# A nanobody against a Roadblock/LAMTOR2 domain

This site on a Roadblock/LAMTOR2 domain-containing protein from Thermoproteaceae poses a mixed chemical problem: a strand offers backbone hydrogen bonds, while nearby helices place hydrophobic side chains beside charged ones. A binder has to cover the greasy surface without leaving buried polar groups unpaired.

Target sequence: MVIYVSPHKKENKTSAATDLKRIIVTEIINEAIHGVTILDDRGVPIIHHLPNTLTAKTLRQVSNLIEIINIIKQNQDESLGEFNYVTVKYANYKVGIFELPNKKGWLIVFVNPLWHIENLLPKIRQFAHRVTQAIT

Starting nanobody: QVQLQESGGGLVQAGGSLRLSCAASGSISGIFLTGWYRQAPGKQRELLASIFSDGYTRYADSVKDRFTISRDNAKNTVYLQINSLKPEDTAVYYCNSIKLESDGFTDHYWGQGTQVTVSS

Predicted structure:
């Protein structure tokens, strides 16, 4: 389900969107994880929380990465099993890309490159479940 | 803070074309993605096309050979050219802009919609 504000007047979100912002700030953003992007199952942005050093162009790169992952999933070899996640390392960030539980969308995390993202997986997966509950 | 106004809808015969417009006003700095959606009665809202602030475009497979999204930066207006219209294209068409706010979060802004009706 995509979270959106009524099309006529209100620009601010109500309870579901406000809860998601709270969860992002309190449960996932820390010294290792500097930003997140959450997309629905169609790849439409639900919400982003990005540090000031990242820009709108960053969000387009995330969209490009999702397209690449979808191509990989379409050609998946059964002997390799189901897709799990992708990590892309840039000079200033590691970008982790995770499918939300029940294929409800995507969670992208922007991680301090000095951290090993595999050490963050339990926190990321716990947060992914919380996000999925919030957007369902 | 951001106001979106759709226009250009109407009644058109099958095979015809329309150009929809989405004019943005208000605090438009920080908008990085604008998309066109449609919703027919009893159906879910469907994303058709989107355009990033750097000009990159994306299309739903169902419309990519008939629809074109574009932007005029001087007018702060995003267009959707819809060609070879079919009765099944009948819907209310909405634009949506996503803005990266100063608090580091993004917000969605919707227009009121414009009706497109395709007669056979």
């Amino acid at each position: 389900m995509v979270i959106y504000v009524s099309p006529h007047k209100k620009e601010n979100k109500t309870s579901a969107a406000t809860d998601l912002k709270r969860i992002i700030v309190t449960e996932i953003i820390n010294e290792a994880i500097h930003g997140v992007t959450i997309l629905d199952d169609r790849g439409v942005p639900i919400i982003h929380h990005l540090p000031n050093t990242l820009t709108a162009k960053t969000l387009r790169q995330v969209s490009n990465l999702i397209e690449i992952i979808n191509i990989i999933k379409q050609n998946q070899d059964e002997s390799l099993g189901e897709f799990n996640y992708v990590t892309v390392k840039y000079a200033n960030y590691k970008v982790g890309i995770f499918e939300l539980p029940n294929k409800k969308g995507w969670l992208i995390v922007f991680v301090n490159p000095l951290w090993h993202i595999e050490n963050l997986l339990p926190k990321i997966r716990q947060f992914a479940h919380r996000v999925t509950q919030a957007i369902t | 803070q951001v106001q979106l106004q759709e226009s250009g809808g109407g009644l058109v015969q099958a095979g015809g074309s329309l150009r929809l417009s989405c004019a943005a006003s208000g605090s438009i700095s920080g908008i990085f993605l604008t998309g066109w959606y449609r919703q027919a009665p009893g159906k879910q809202r469907e994303l058709l096309a989107s355009i990033f602030s750097d000009g990159y475009t994306r299309y739903a497979d169902s419309v990519k050979d008939r629809f074109t999204i574009s932007r005029d930066n001087a007018k702060n207006t995003v267009y959707l050219q819809i060609n070879s219209l079919k009765p099944e294209d009948t819907a209310v068409y909405y634009c949506n802009s996503i803005k990266l706010e100063s608090d580091g979060f993004t917000d969605h802004y919707w227009g009121q919609g414009t009706q497109v009706t395709v007669s056979s």

Numbering is sequential along each chain, not by an antibody scheme. All structures and outcomes here come from prediction rather than measurement. Each variant is built on and compared with the working design, the best so far, initially the starting nanobody.

## 1. F32->G and F105->Y

Binder F32 in CDR1 rests against target H48, A56 and L59, while F105 in CDR3 covers target K21, I24, V25, I47 and H49. The variant ranks far worse, with no reliable pose. Losing the ring at 32 or burying a hydroxyl at 105 could be responsible.

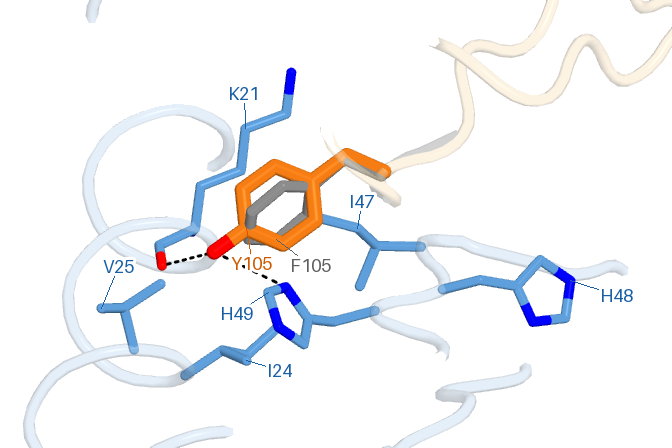
F105->Y near target K21, I24, V25 and H49, with the old side chain gray, the new one orange and target residues blue. Dashes in these pictures mark polar contacts in a single prediction; some don't hold up in repeat predictions, and the text doesn't count them.

## 2. S53->N, L100->E and D107->S

Binder S53 (CDR2) and L100 (CDR3) only graze target A56, and binder D107 forms a salt bridge with target K21. The modelled interface deteriorates sharply and its geometry becomes uncertain. Removing the charge pair is one plausible cause.

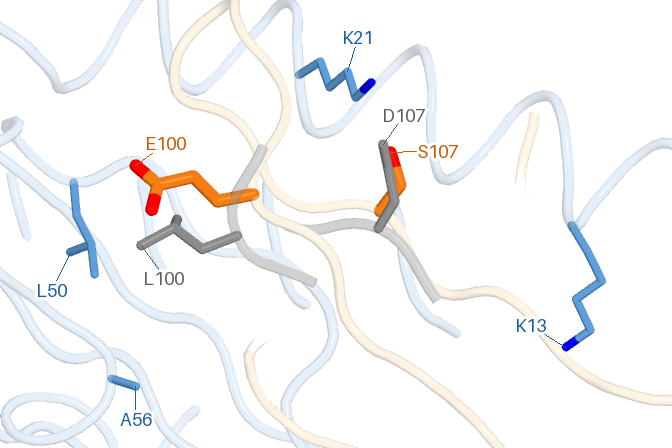
D107->S and L100->E with target K13, K21, L50 and A56.

## 3. I98->L, F105->A and T106->N

In CDR3, I98 touches target P45, F105 covers the hydrophobic patch, and T106 lies against target H48, hydrogen-bonding to its backbone. These swaps are computed to be strongly unfavorable. No dependable pose emerges, perhaps because alanine leaves much of the patch bare.

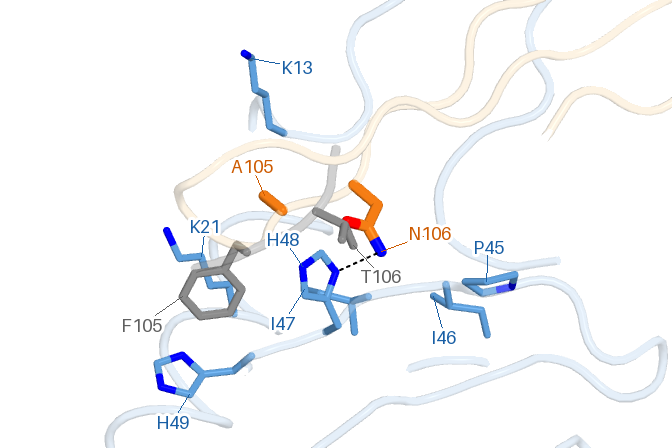
T106->N and F105->A beside target K21 and P45 through H49.

## 4. F105->W and T106->L

The ring on the hydrophobic patch grows, and the threonine paired with target H48 becomes leucine. This variant ranks worse. It cannot be placed with confidence, so contacts do not show which swap is costly.

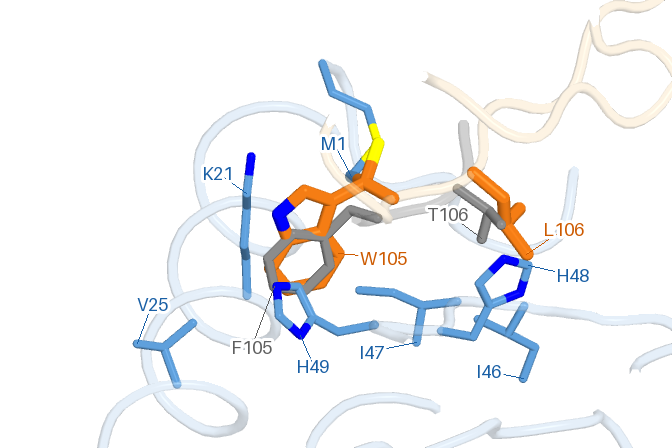
F105->W and T106->L with target K21, V25 and I46 through H49.

## 5. T106->L

Only the threonine bonded to the backbone of target H48 changes. The swap is predicted to be strongly deleterious, leaving no trustworthy pose. In this version of CDR3, the hydroxyl may help align the loop with the target strand.

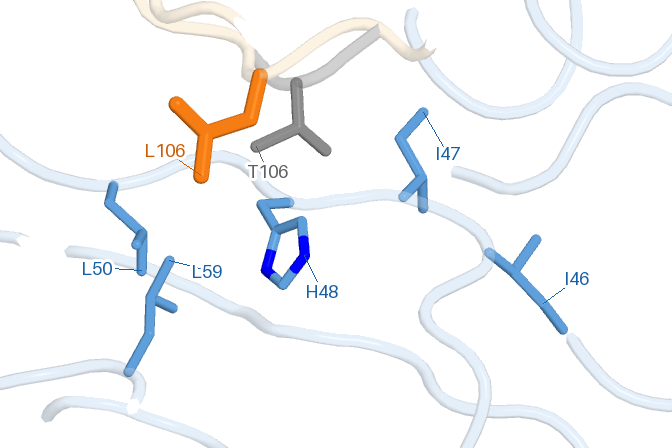
T106->L beside target I46, I47 and H48.

## 6. L100->F and T106->H

Rings replace binder L100, which brushes target A56, and T106, the partner of target H48. The pair ranks far worse, and its placement is unresolved. Crowding near the strand or loss of the hydroxyl may contribute.

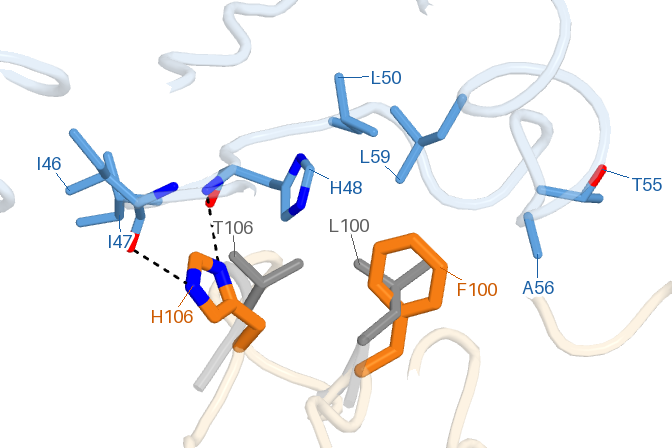
T106->H and L100->F with target H48, L50, A56 and L59.

## 7. Y56->W, H108->L and Y109->N

Binder Y56 in CDR2 leans on target R60 and hydrogen-bonds to target E67. In CDR3, H108 bonds to the backbone of target P45 and I46, while Y109 has no persistent contact. The modelled interface deteriorates greatly, with no settled pose. Leucine cannot reproduce histidine's side-chain hydrogen bonds, which may be part of the cost.

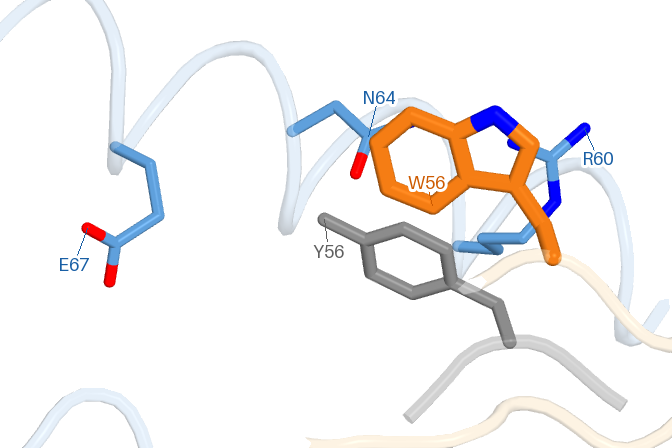
Y56->W near target R60, N64 and E67.

## 8. Y109->N

Binder Y109, with no regular partner on the target, changes alone. The swap is computed to be unfavorable. N109 finds no stable contact either, but the pose moves and framework Y37 meets target V44. The tyrosine may act indirectly by supporting the loop.

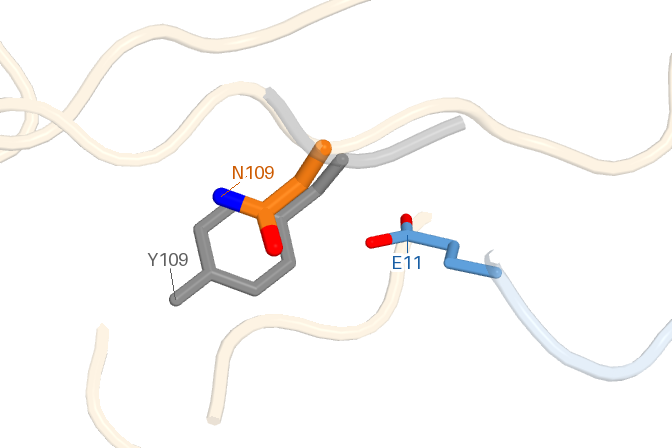
Y109->N shown with target E11.

## 9. Y56->F, G104->L and F105->L

Binder Y56 contacts target R60 and E67, G104 pairs backbone to backbone with target L50, and F105 covers the hydrophobic patch. The combination ranks far worse and yields no credible pose. Leucines might restrict the loop at 104 and cover less surface at 105.

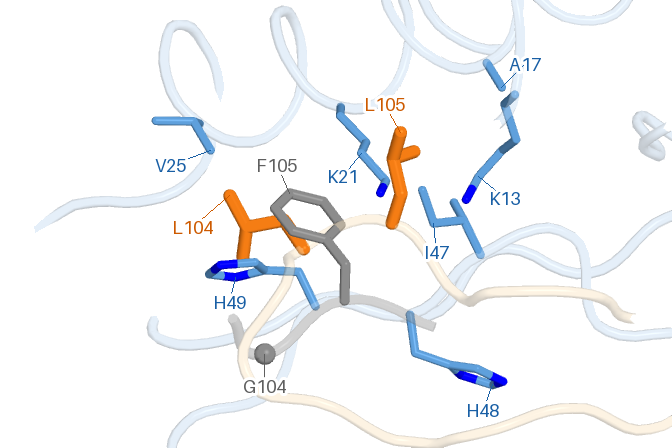
F105->L and G104->L, laid onto the earlier design's pose, near target K21, V25 and H49.

## 10. F105->G and D107->N

Both binder residues contact target K21, F105 through its ring and D107 through its charge. Replacing them is predicted to be highly deleterious. The pose is uncertain, plausibly because hydrophobic packing and a salt bridge disappear together.

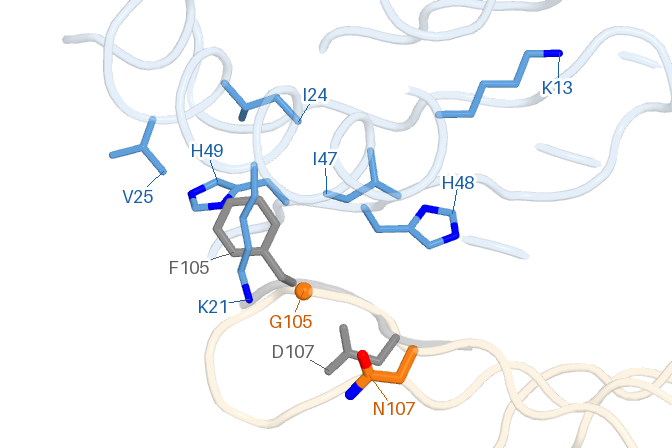
F105->G and D107->N with target K21, I24, V25 and I47.

## 11. Y56->F, L100->D and T106->L

Binder Y56 meets target R60 and E67, L100 skims target A56, and T106 bonds to the backbone of target H48. The modelled interface improves, and this becomes the working design.

In a shifted pose, D100 hydrogen-bonds to target H48, and L106 lies along target I46, I47 and H48. F56 retains only target R60, and framework L47 leaves target V44. Since T106->L alone is strongly unfavorable, context matters. D100 may supply the polar anchoring that threonine provided, although its effect is not separated from that of F56.

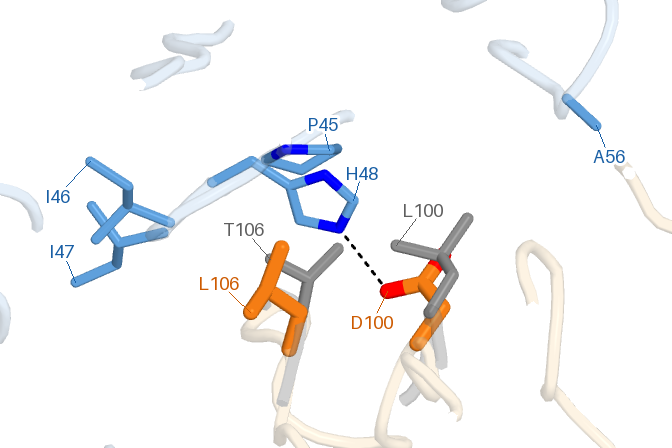
T106->L and L100->D with target P45 through H48 and A56.

## 12. I98->W, F105->A and L106->Q

Three nonpolar binder residues change: I98 on target P45, F105 on the hydrophobic patch, and L106 along the strand. The result is computed to be very unfavorable, without a reliable pose. Stripping the ring from 105 is again a likely contributor.

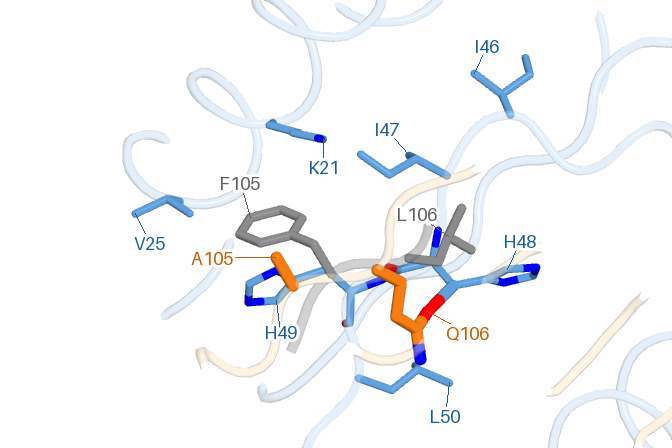
L106->Q and F105->A near target K21, V25 and I46 through L50.

## 13. F105->L

The ring spanning target K21, I24, V25, I47 and H49 gives way to a smaller aliphatic group. This variant ranks worse. L105 touches target K13, K21 and I47 but misses I24, V25 and H49. As the pose adjusts, binder L106 gains target P45 and binder F32 loses target H48. Hydrophobicity alone seems insufficient without the ring's reach.

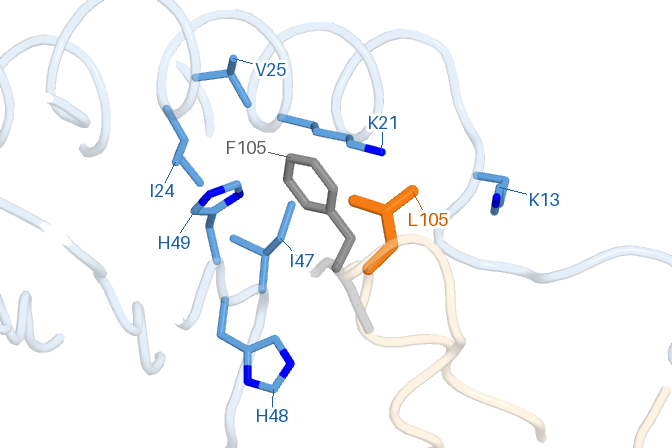
F105->L among target K13, K21, I24, V25, I47 and H49.

## 14. F105->W and L106->T

Binder F105 on the patch is enlarged, and L106, against target I46 through H48, reverts to threonine. The modelled interface deteriorates. Yet W105 keeps the patch contacts and hydrogen-bonds to target H49, T106 regains its bonds to target H48, and a shifted pose gives framework R45 a backbone hydrogen bond with target R42. These contacts do not explain the decline.

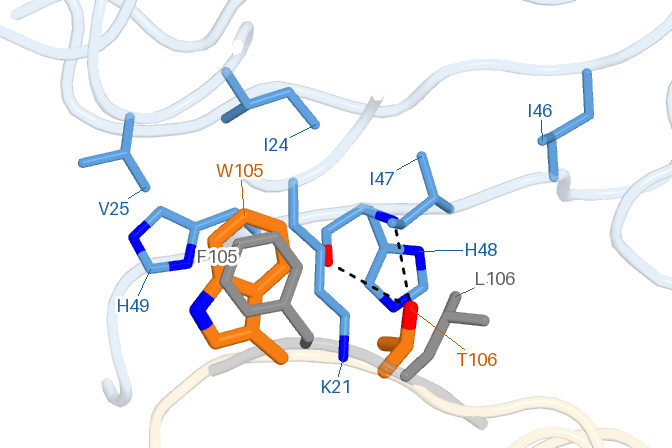
F105->W and L106->T with target K21, I24, V25, H48 and H49.

## 15. F56->Q

Binder F56 rests against target R60. The swap is predicted to be beneficial and joins the working design. Q56 keeps that contact and adds a hydrogen bond to the arginine, suggesting that an amide suits this charged neighbor better than a plain ring. The pose also moves, giving binder D103 a backbone hydrogen bond with target H49 and bringing L106 onto target P45.

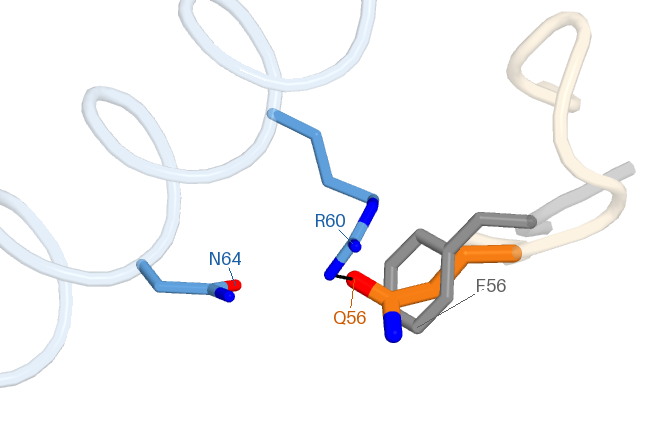
F56->Q beside target R60 and N64.

## 16. D107->E and Y109->N

Binder D107 pairs with target K21, whereas Y109 lacks a lasting contact. The variant ranks far worse. Neither new residue engages the target steadily, binder D100 loses its packing against target H48, and D103 loses its bond to target H49. Glutamate's extra length may spoil the salt bridge, but Y109->N carries its own penalty in variant 8.

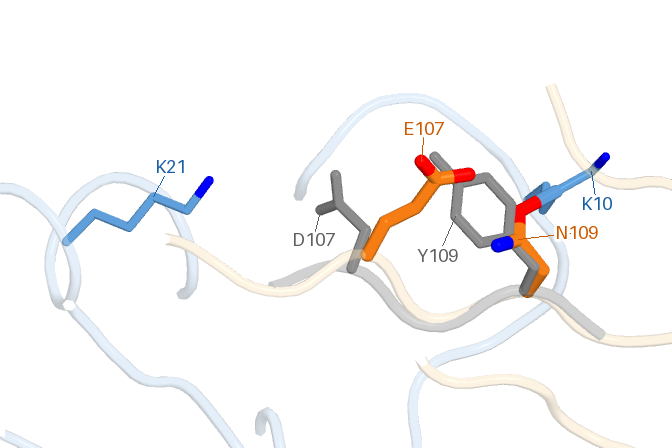
D107->E and Y109->N with target K10 and K21.

## 17. D100->E and L106->I

Binder D100 hydrogen-bonds to target H48, and L106 runs along target P45 through H48. These conservative swaps are computed to be strongly unfavorable, and no clear pose remains. With charge and hydrophobicity preserved, side-chain length or branching probably matters.

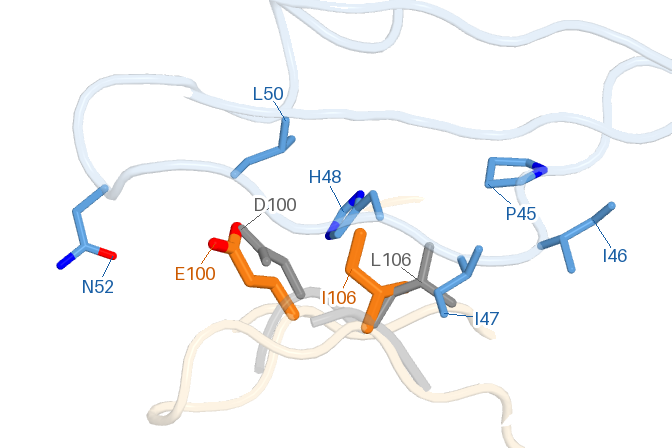
L106->I and D100->E, laid onto the earlier design's pose, near target P45 through H48.

## 18. G104->R and F105->W

Binder G104 shares a backbone hydrogen bond with target L50, and F105 now contacts target K21, I24, V25 and H49. The variant ranks better, and both swaps are kept.

R104 preserves the backbone bond, lies against target L50 and N52, and hydrogen-bonds to the backbone of target P51 and L54. W105 covers the patch, including target I47, and bonds to target H49. The pose shifts, costing binder D103 its bond and L106 its contacts with target P45 and I46. Arginine's reach into the target loop may drive the gain, but neither swap is tested alone.

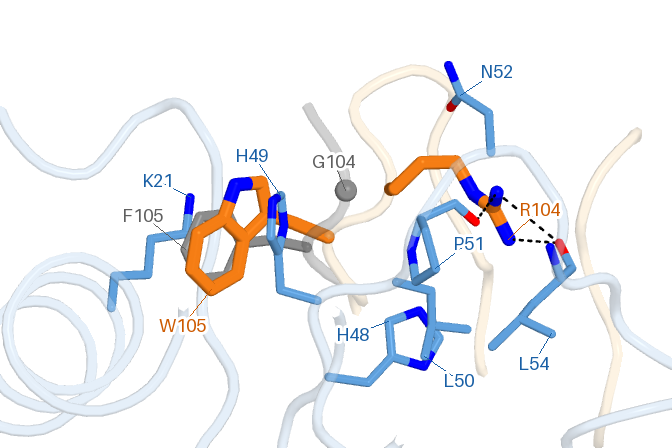
F105->W and G104->R with target K21, H49, L50, P51, N52 and L54.

## What this target wants

Variant 18 is the best design overall, ranking far better than the start with a confidently modelled interface. It carries Y56->Q, L100->D, G104->R, F105->W and T106->L.

Final sequence: QVQLQESGGGLVQAGGSLRLSCAASGSISGIFLTGWYRQAPGKQRELLASIFSDGQTRYADSVKDRFTISRDNAKNTVYLQINSLKPEDTAVYYCNSIKDESDRWLDHYWGQGTQVTVSS

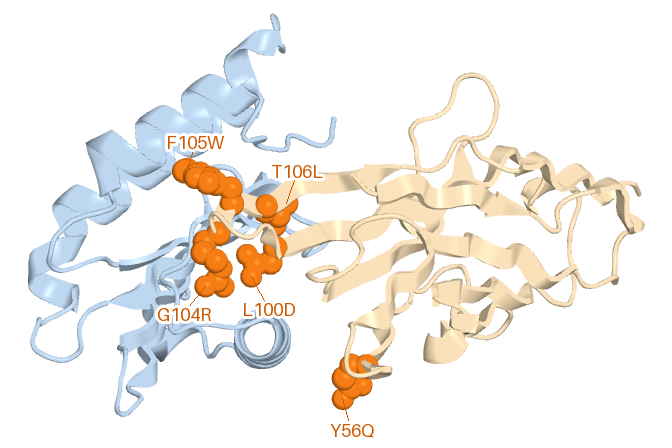
The whole final complex, with the target pale blue, the binder pale orange and side chains that differ from the start as orange spheres.

The predictions favor a CDR3 that follows the target strand, with a large aromatic at 105 over the hydrophobic patch and arginine at 104 reaching the adjoining loop. They favor aspartate at 100 alongside leucine at 106, both meeting target H48. Binder F32, L33, I98 and H108 surround target P45, though their individual contributions are untested.

In CDR2, glutamine is preferred over phenylalanine at 56, joining binder F52 and D54 against target R60, while binder R58 pairs with target E67.

The predictions argue against shrinking 105, introducing L106 alone, combining E100 with I106, or replacing Y109 with asparagine. Changes to D107 appear only in unfavorable combinations, although its salt bridge is absent from the final interface. Swaps in CDR3 are best judged together, since one that is costly alone can belong to a favorable set.